The starting design was an antibody Fv modelled against a DUF465 domain-containing protein from Sphingomonadales. Its heavy chain (HC) and light chain (LC) gathered around a short target loop and the helix ends on either side.

Target sequence: MSQHTPNELTKIFARDREVVTRLKASDAHFARLADEYHEVNRQVHRIEAETEAASDERFETLKKQRLKLLDELTAIVSHARTAA

Starting design: VH: QVQLVQSGAEVKKPGASVKVSCKAFGYTFTEHNIHWVRQAPGQGLEWVGWIKPKYGETNYAQKFQGRVTMTRDTSISTAYMELSRLRSDDTAVYYCARPNRPSGPLQIWGQGTMVTVSS VL: DIQMTQSPSSVSASVGDRVTIACRASESVEEFLNWYQQRPGKAPQLLIYAASKLHSGVPSRFSGSGSGTDFTLTINSLQPEDFATYYCQQSYRLPRTFGGGTKLEIK

Predicted starting complex, target first:
Amino acid sequence: MSQHTPNELTKIFARDREVVTRLKASDAHFARLADEYHEVNRQVHRIEAETEAASDERFETLKKQRLKLLDELTAIVSHARTAA
Amino acid sequence: QVQLVQSGAEVKKPGASVKVSCKAFGYTFTEHNIHWVRQAPGQGLEWVGWIKPKYGETNYAQKFQGRVTMTRDTSISTAYMELSRLRSDDTAVYYCARPNRPSGPLQIWGQGTMVTVSS
Amino acid sequence: DIQMTQSPSSVSASVGDRVTIACRASESVEEFLNWYQQRPGKAPQLLIYAASKLHSGVPSRFSGSGSGTDFTLTINSLQPEDFATYYCQQSYRLPRTFGGGTKLEIK
Repeated sequence: MSQHTPNELTKIFARDREVVTRLKASDAHFARLADEYHEVNRQVHRIEAETEAASDERFETLKKQRLKLLDELTAIVSHARTAA
Repeated sequence: QVQLVQSGAEVKKPGASVKVSCKAFGYTFTEHNIHWVRQAPGQGLEWVGWIKPKYGETNYAQKFQGRVTMTRDTSISTAYMELSRLRSDDTAVYYCARPNRPSGPLQIWGQGTMVTVSS
Repeated sequence: DIQMTQSPSSVSASVGDRVTIACRASESVEEFLNWYQQRPGKAPQLLIYAASKLHSGVPSRFSGSGSGTDFTLTINSLQPEDFATYYCQQSYRLPRTFGGGTKLEIK
């Protein structure tokens, strides 16, 4: 259906979709980080759509958290790609 | 240096449509929402809606739902507001405005576009 | 929709006077309340955001206070260039809504 949420992991890792699918099914740490990323990304989205108001500080904190989670996920995906 | 520049004044008959443009300068167009606000002569300010330029998502005030369409062309950093089935009480100055961040104040304003609807 | 009620609708004052304009929200908007100045024939300009924060370049004679539902804009030594209409606006929830405006006339 619609892919209206920007910054989705499936789009970010489009070249590694099979690796990501396998990691989500088999790596509890990766699965937890992916879930946290989705939750933070949804919050950032609501703020950007103005359906949830946020102070500058909270908005910046959420964006930084999202970036940190993405860096961690990217590292795991990269290692899984090269180990295969 | 950050600037919003709007299209010129329009005179329309009742029942017609009008499309106002708002060109952005001096910043990355897709990073900030564009809001539209109107002001009838001698009256206060009324929020019409916004567009999120990156993917074209919109939100319209209920009063305008079904008559307003907001679009953009990211290749020329321009937002548009089209209002259809015009009537005399749509006569107003229409502003585009940009906040720096979501839920923030409308910090940058265009110069306004007068739309006159008369028979 | 969050209704914004602004008072007075107009005020006449002299240079040097202290002027207070009130804005009340029909439900809490927390600190997401902004004030704009509009000179005749011009677009609105931002004065105050987040209830009390002065926008860059705005003279310190302007101040904002309040939170929740009750807010105040104060001009502490009215100058001739302050002749304008002032609007509050909540940015807490869509649709964004404005107060009805306060026209400030200099005697």

The loop ran from target E50 to S55, with E50 held by HC H35 and LC R96, and A53 lying against both chains. On the flanking helices, target E48 and D56 formed salt bridges with HC K52 and HC R101, respectively. Numbering is sequential along each chain. All structures and shifts in binding described here came from computation, not experiment.

The first step combined W to M at HC position 50, P to M at HC position 102 and F to I at LC position 32. The tryptophan had touched target A49, the proline I47, E48 and F59, and the phenylalanine A53 through S55. The variant was predicted to bind much more weakly, so the starting design remained the parent sequence. No reliable pose emerged. Losing two aromatic faces and a rigid proline may have loosened the fit, but the effects could not be separated.

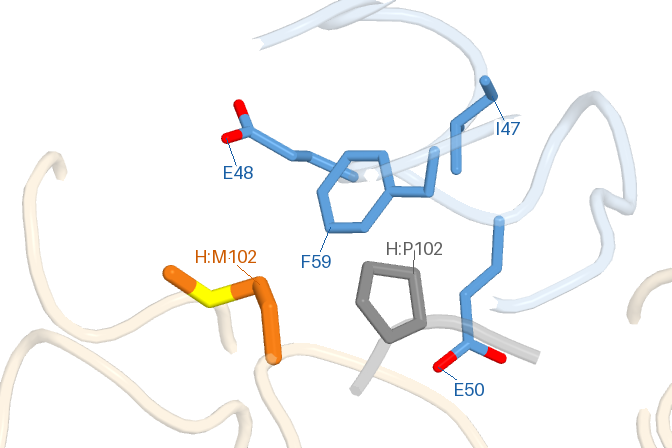
P to M at HC position 102, overlaid on the earlier pose near target I47, E48, E50 and F59, with the old side chain gray, the new one orange and the target blue. Throughout, dashed lines are the polar contacts of just the one model drawn; the description keeps to bonds found in a majority of the models.

Next came F to Y at LC position 32 and S to V at LC position 91. The phenylalanine had covered target A53 through S55, while the serine only grazed A53. The pair was computed to be unfavorable and was dropped. Its placement was uncertain, though both mutations added bulk where there may have been little room.

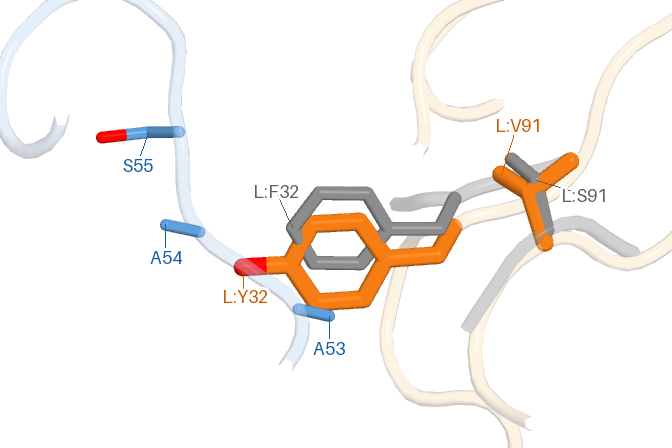
F to Y at LC position 32 and S to V at LC position 91, beside target A53, A54 and S55.

R to H at LC position 96 replaced the arginine salt-bridged to target E50. Weaker binding was predicted, and the arginine stayed. The complex could not be modelled with confidence, but histidine, shorter and mostly neutral, was probably a poor partner for the carboxylate.

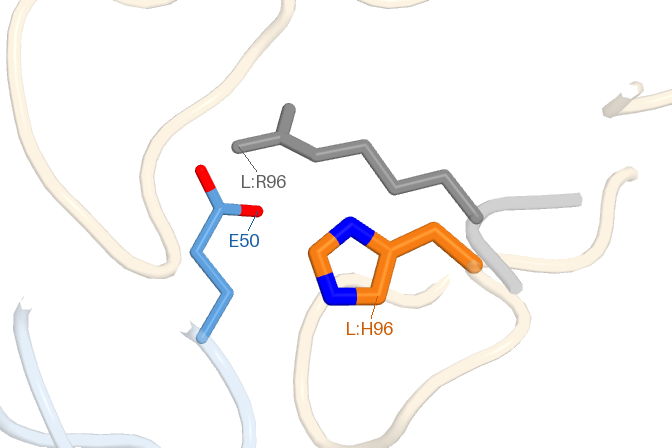
R to H at LC position 96, with target E50.

S to K at HC position 103 altered a residue resting against target A53. This was computed to be strongly unfavorable and was discarded. No dependable structure showed why, although a long, charged side chain plausibly did not fit so close to the loop.

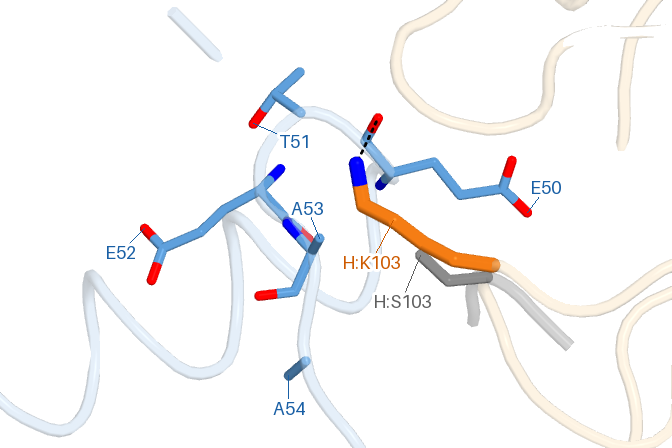
S to K at HC position 103, beside target E50 through A54.

The following step paired S to A at HC position 103 with L to P at LC position 94, where the old residues had touched target A53 and E50, respectively. The variant was predicted to bind more weakly and was set aside. With no trustworthy pose, either the missing hydroxyl or the new proline could have been responsible.

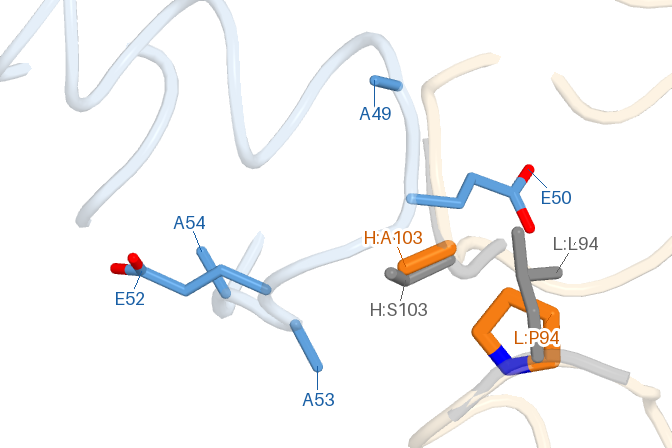
S to A at HC position 103 and L to P at LC position 94, near target A49, E50 and E52 through A54.

S to T at HC position 103 again changed the serine beside target A53. Predicted binding was about the same, and the parent sequence kept serine. The threonine lay against target E50 and A53 and hydrogen-bonded to the backbone of A54. A small hydroxyl-bearing residue apparently suited this space, though the added contacts brought no clear gain.

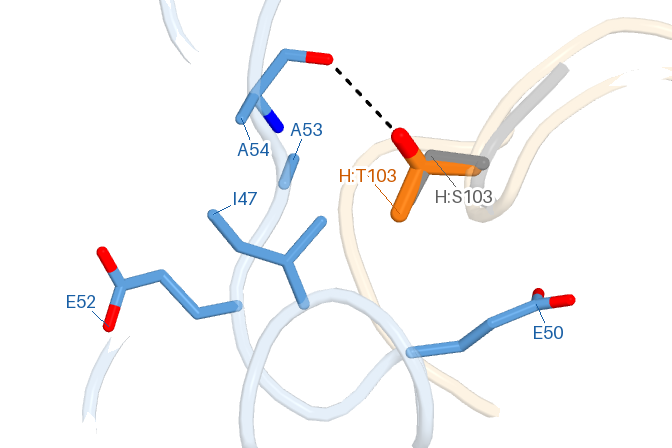
S to T at HC position 103, with target I47, E50 and E52 through A54.

L to P at LC position 94 was then made alone, replacing the leucine against target E50. It was computed to be unfavorable and was not kept. The pose was unresolved, but proline may have cost packing or distorted the backbone of CDR-L3. This mutation could have accounted for the earlier paired result, leaving the effect of alanine at HC position 103 unknown.

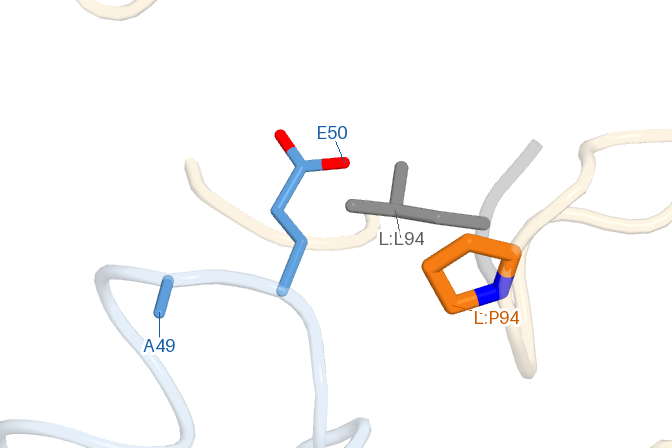
L to P at LC position 94, near target A49 and E50.

Another step joined E to D at HC position 57 with P to V at HC position 99. Neither old residue had consistently touched the target. The variant was predicted to bind more tightly and became the parent sequence. HC D57 only brushed target S2, and HC V99 made no lasting contact, so contacts did not explain the gain, and neither mutation could be credited alone.

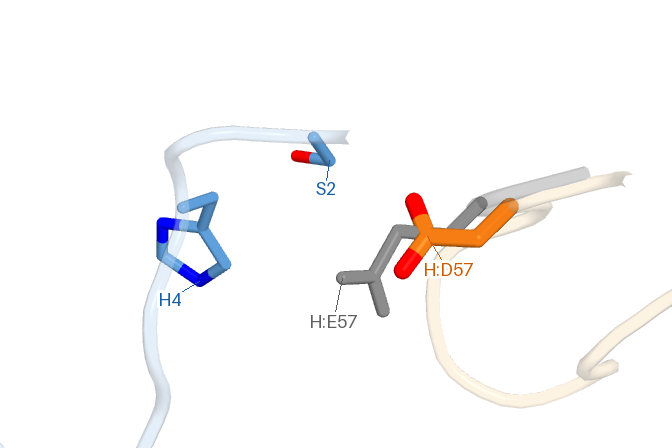
E to D at HC position 57, near target S2 and H4.

S to R at HC position 103 returned to the serine against target A53. Far weaker binding was predicted, and serine was retained. As with lysine, no convincing pose was found, which suggested that a long cation could not be accommodated here despite the acidic target residues nearby.

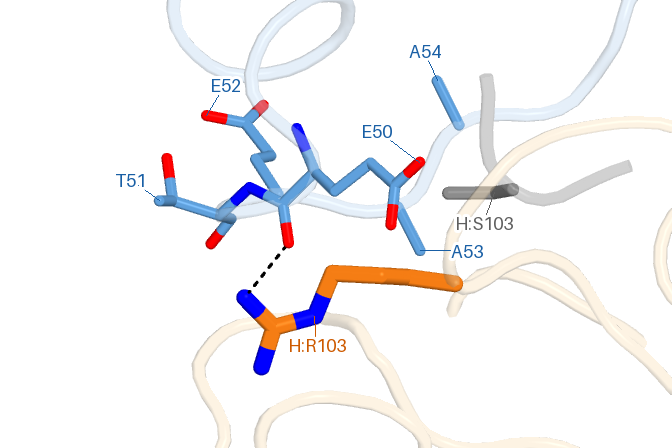
S to R at HC position 103, beside target E50 through A54.

Y to V at HC position 55 was tried with P to L at HC position 102. The tyrosine had leaned on target H4 and P6, and the proline on I47, E48 and F59. Together they were computed to be highly unfavorable and were rejected. The geometry was uncertain. Proline may have held CDR-H3 in shape, but it was again replaced alongside another residue.

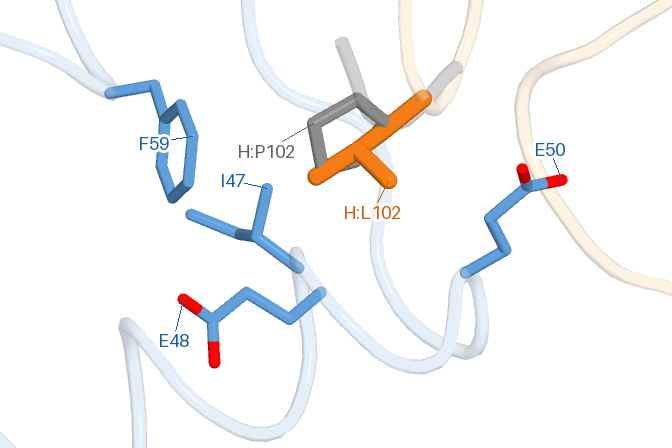
P to L at HC position 102, with target I47, E48, E50 and F59.

L to I at LC position 94 exchanged the leucine on target E50 for its isomer. Tighter binding was predicted, and the mutation was carried forward. The isoleucine touched target E50 and T51 and made a backbone-to-backbone hydrogen bond with E50, while LC R93 also reached T51. Branching nearer the main chain may have favored a conformation that paired with the target loop, whereas proline had no backbone NH to offer.

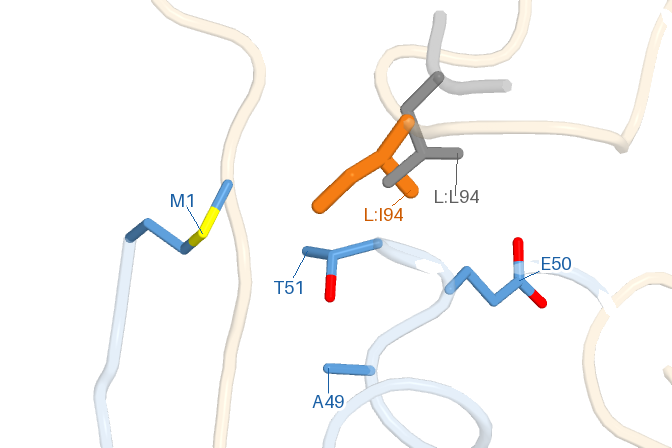
L to I at LC position 94, near target M1, A49, E50 and T51.

K to R at HC position 52 changed the salt-bridge partner of target E48. The computed effect was roughly neutral, so lysine stayed. Arginine preserved the bridge and hydrogen-bonded to target H45. Elsewhere, HC Y55 gained contact with target P6 and LC R93 lost target T51, so the changes may have offset one another.

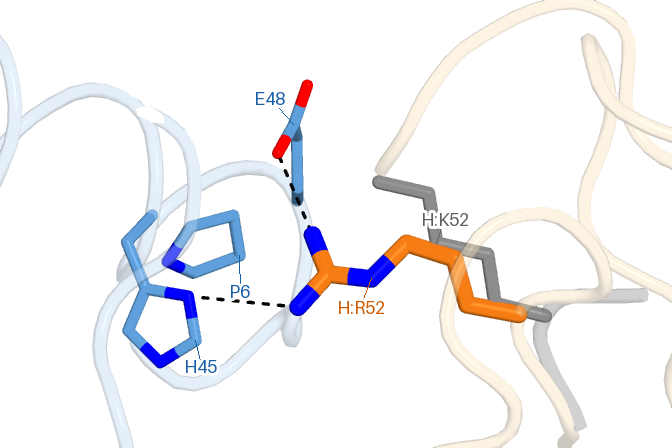
K to R at HC position 52, with target P6, H45 and E48.

V to R at HC position 99 replaced a valine with no stable target contact. The mutation was computed to be favorable and entered the parent sequence. The arginine lay along target E50, formed a salt bridge with it and hydrogen-bonded to the backbone of E48. HC S103 traded a hydrogen bond with target E50 for one to the A54 backbone, and LC R93 left target T51. Arginine's length probably let it deliver positive charge from a site where proline and valine had fallen short.

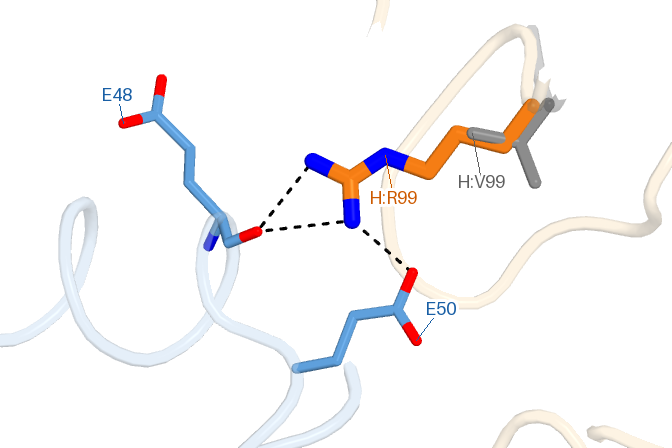
V to R at HC position 99, with target E48 and E50.

Three HC mutations followed together: H to K at position 32, N to S at position 100 and Q to G at position 107. None of the old residues had steadily engaged the target. The variant was predicted to bind more tightly, and all three were kept. Only HC K32 reached the target, skimming E50, but the pose shifted. HC N33 now lay against target E50, hydrogen-bonded to it through its own backbone, and also bonded to the target A49 backbone. Meanwhile HC W50 lost target A49, HC P102 lost I47, and HC K52 gave up its bridge to E48. The benefit likely came from this reseating and could not be assigned to one mutation.

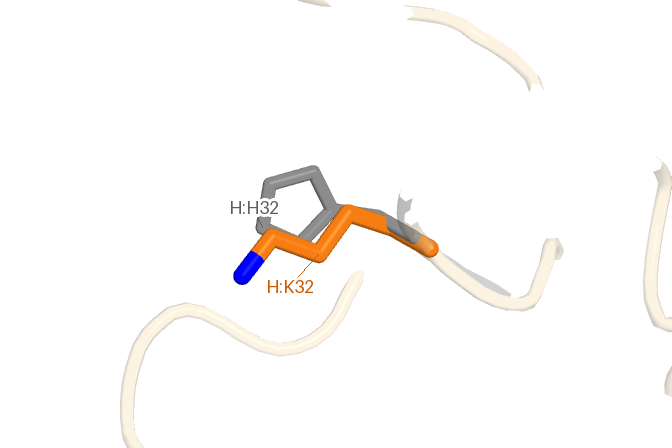
H to K at HC position 32, with the old binder overlaid on the new pose.

Y to S at HC position 55 removed a ring that rested on target H4. Predicted binding hardly changed, and the parent sequence kept tyrosine. Serine made no persistent contact, suggesting that the ring contributed little in this pose.

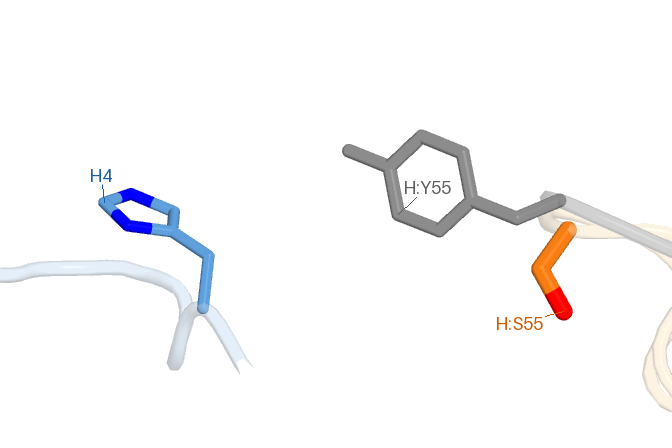
Y to S at HC position 55, near target H4.

F to K at LC position 32 was combined with I to L at LC position 94. The phenylalanine had covered target A53 and A54, and the isoleucine had touched T51. This step was computed to be very unfavorable and was not adopted. No credible pose resulted. It undid an earlier predicted gain and put a charge beside two alanines, and either may have contributed.

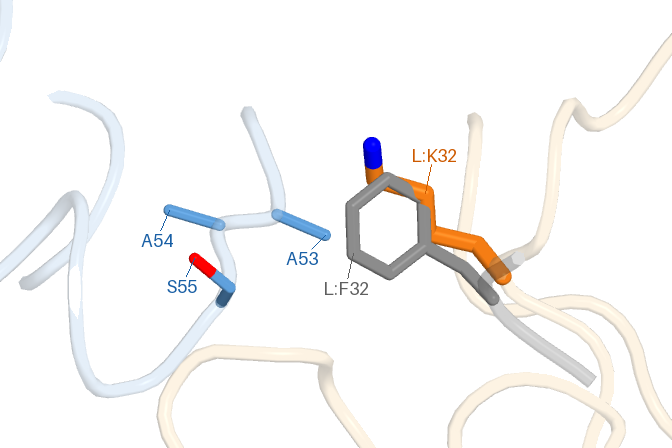
F to K at LC position 32, beside target A53, A54 and S55.

D to T at HC position 57, R to S at HC position 99 and F to L at LC position 32 were made together. The aspartate had grazed target H4, the arginine had held E50 and the I47 backbone, and the phenylalanine had lain over A53 and A54. The variant was predicted to bind far more weakly, leaving the parent sequence unchanged. It could not be placed reliably. The loss of a salt bridge and an aromatic face was a plausible cause, though neither was isolated.

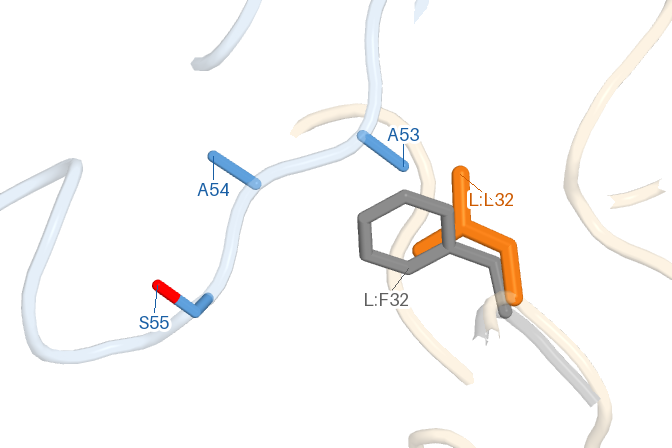
F to L at LC position 32, overlaid on the earlier pose near target A53, A54 and S55.

The best design overall was: VH: QVQLVQSGAEVKKPGASVKVSCKAFGYTFTEKNIHWVRQAPGQGLEWVGWIKPKYGDTNYAQKFQGRVTMTRDTSISTAYMELSRLRSDDTAVYYCARRSRPSGPLGIWGQGTMVTVSS VL: DIQMTQSPSSVSASVGDRVTIACRASESVEEFLNWYQQRPGKAPQLLIYAASKLHSGVPSRFSGSGSGTDFTLTINSLQPEDFATYYCQQSYRIPRTFGGGTKLEIK

It carried HC K32, D57, R99, S100 and G107 together with LC I94. It was predicted to bind much more tightly than the starting design, and its interface was modelled with moderate confidence.

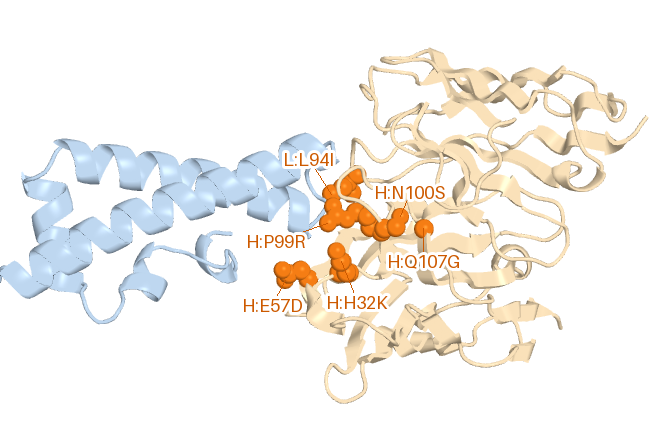
The final complex, with the target pale blue, the binder pale orange and side chains that differ from the start as orange spheres.

The predictions favored surrounding target E50 with positive charge and hydrogen-bond partners: arginines at HC position 99 and LC position 96, supported by HC N33 and H35. They also favored a compact CDR-H3 tip, with HC P102 and S103 pairing with the target A54 backbone and the proline resting on D56 and F59. Nonpolar packing came from LC I94 on target T51, HC W50 on E50 and T51, and LC F32 on A53 and A54. At the edge, HC R101 and LC K53 met the negative charges of target D56 and E57.

The predictions disfavored lysine or arginine at HC position 103, histidine at LC position 96 and proline at LC position 94. Every variant that replaced LC F32, HC W50 or HC P102 was also predicted to bind more weakly, though none of these was changed alone. There was more latitude for serine at HC position 55, arginine at HC position 52 and threonine at HC position 103.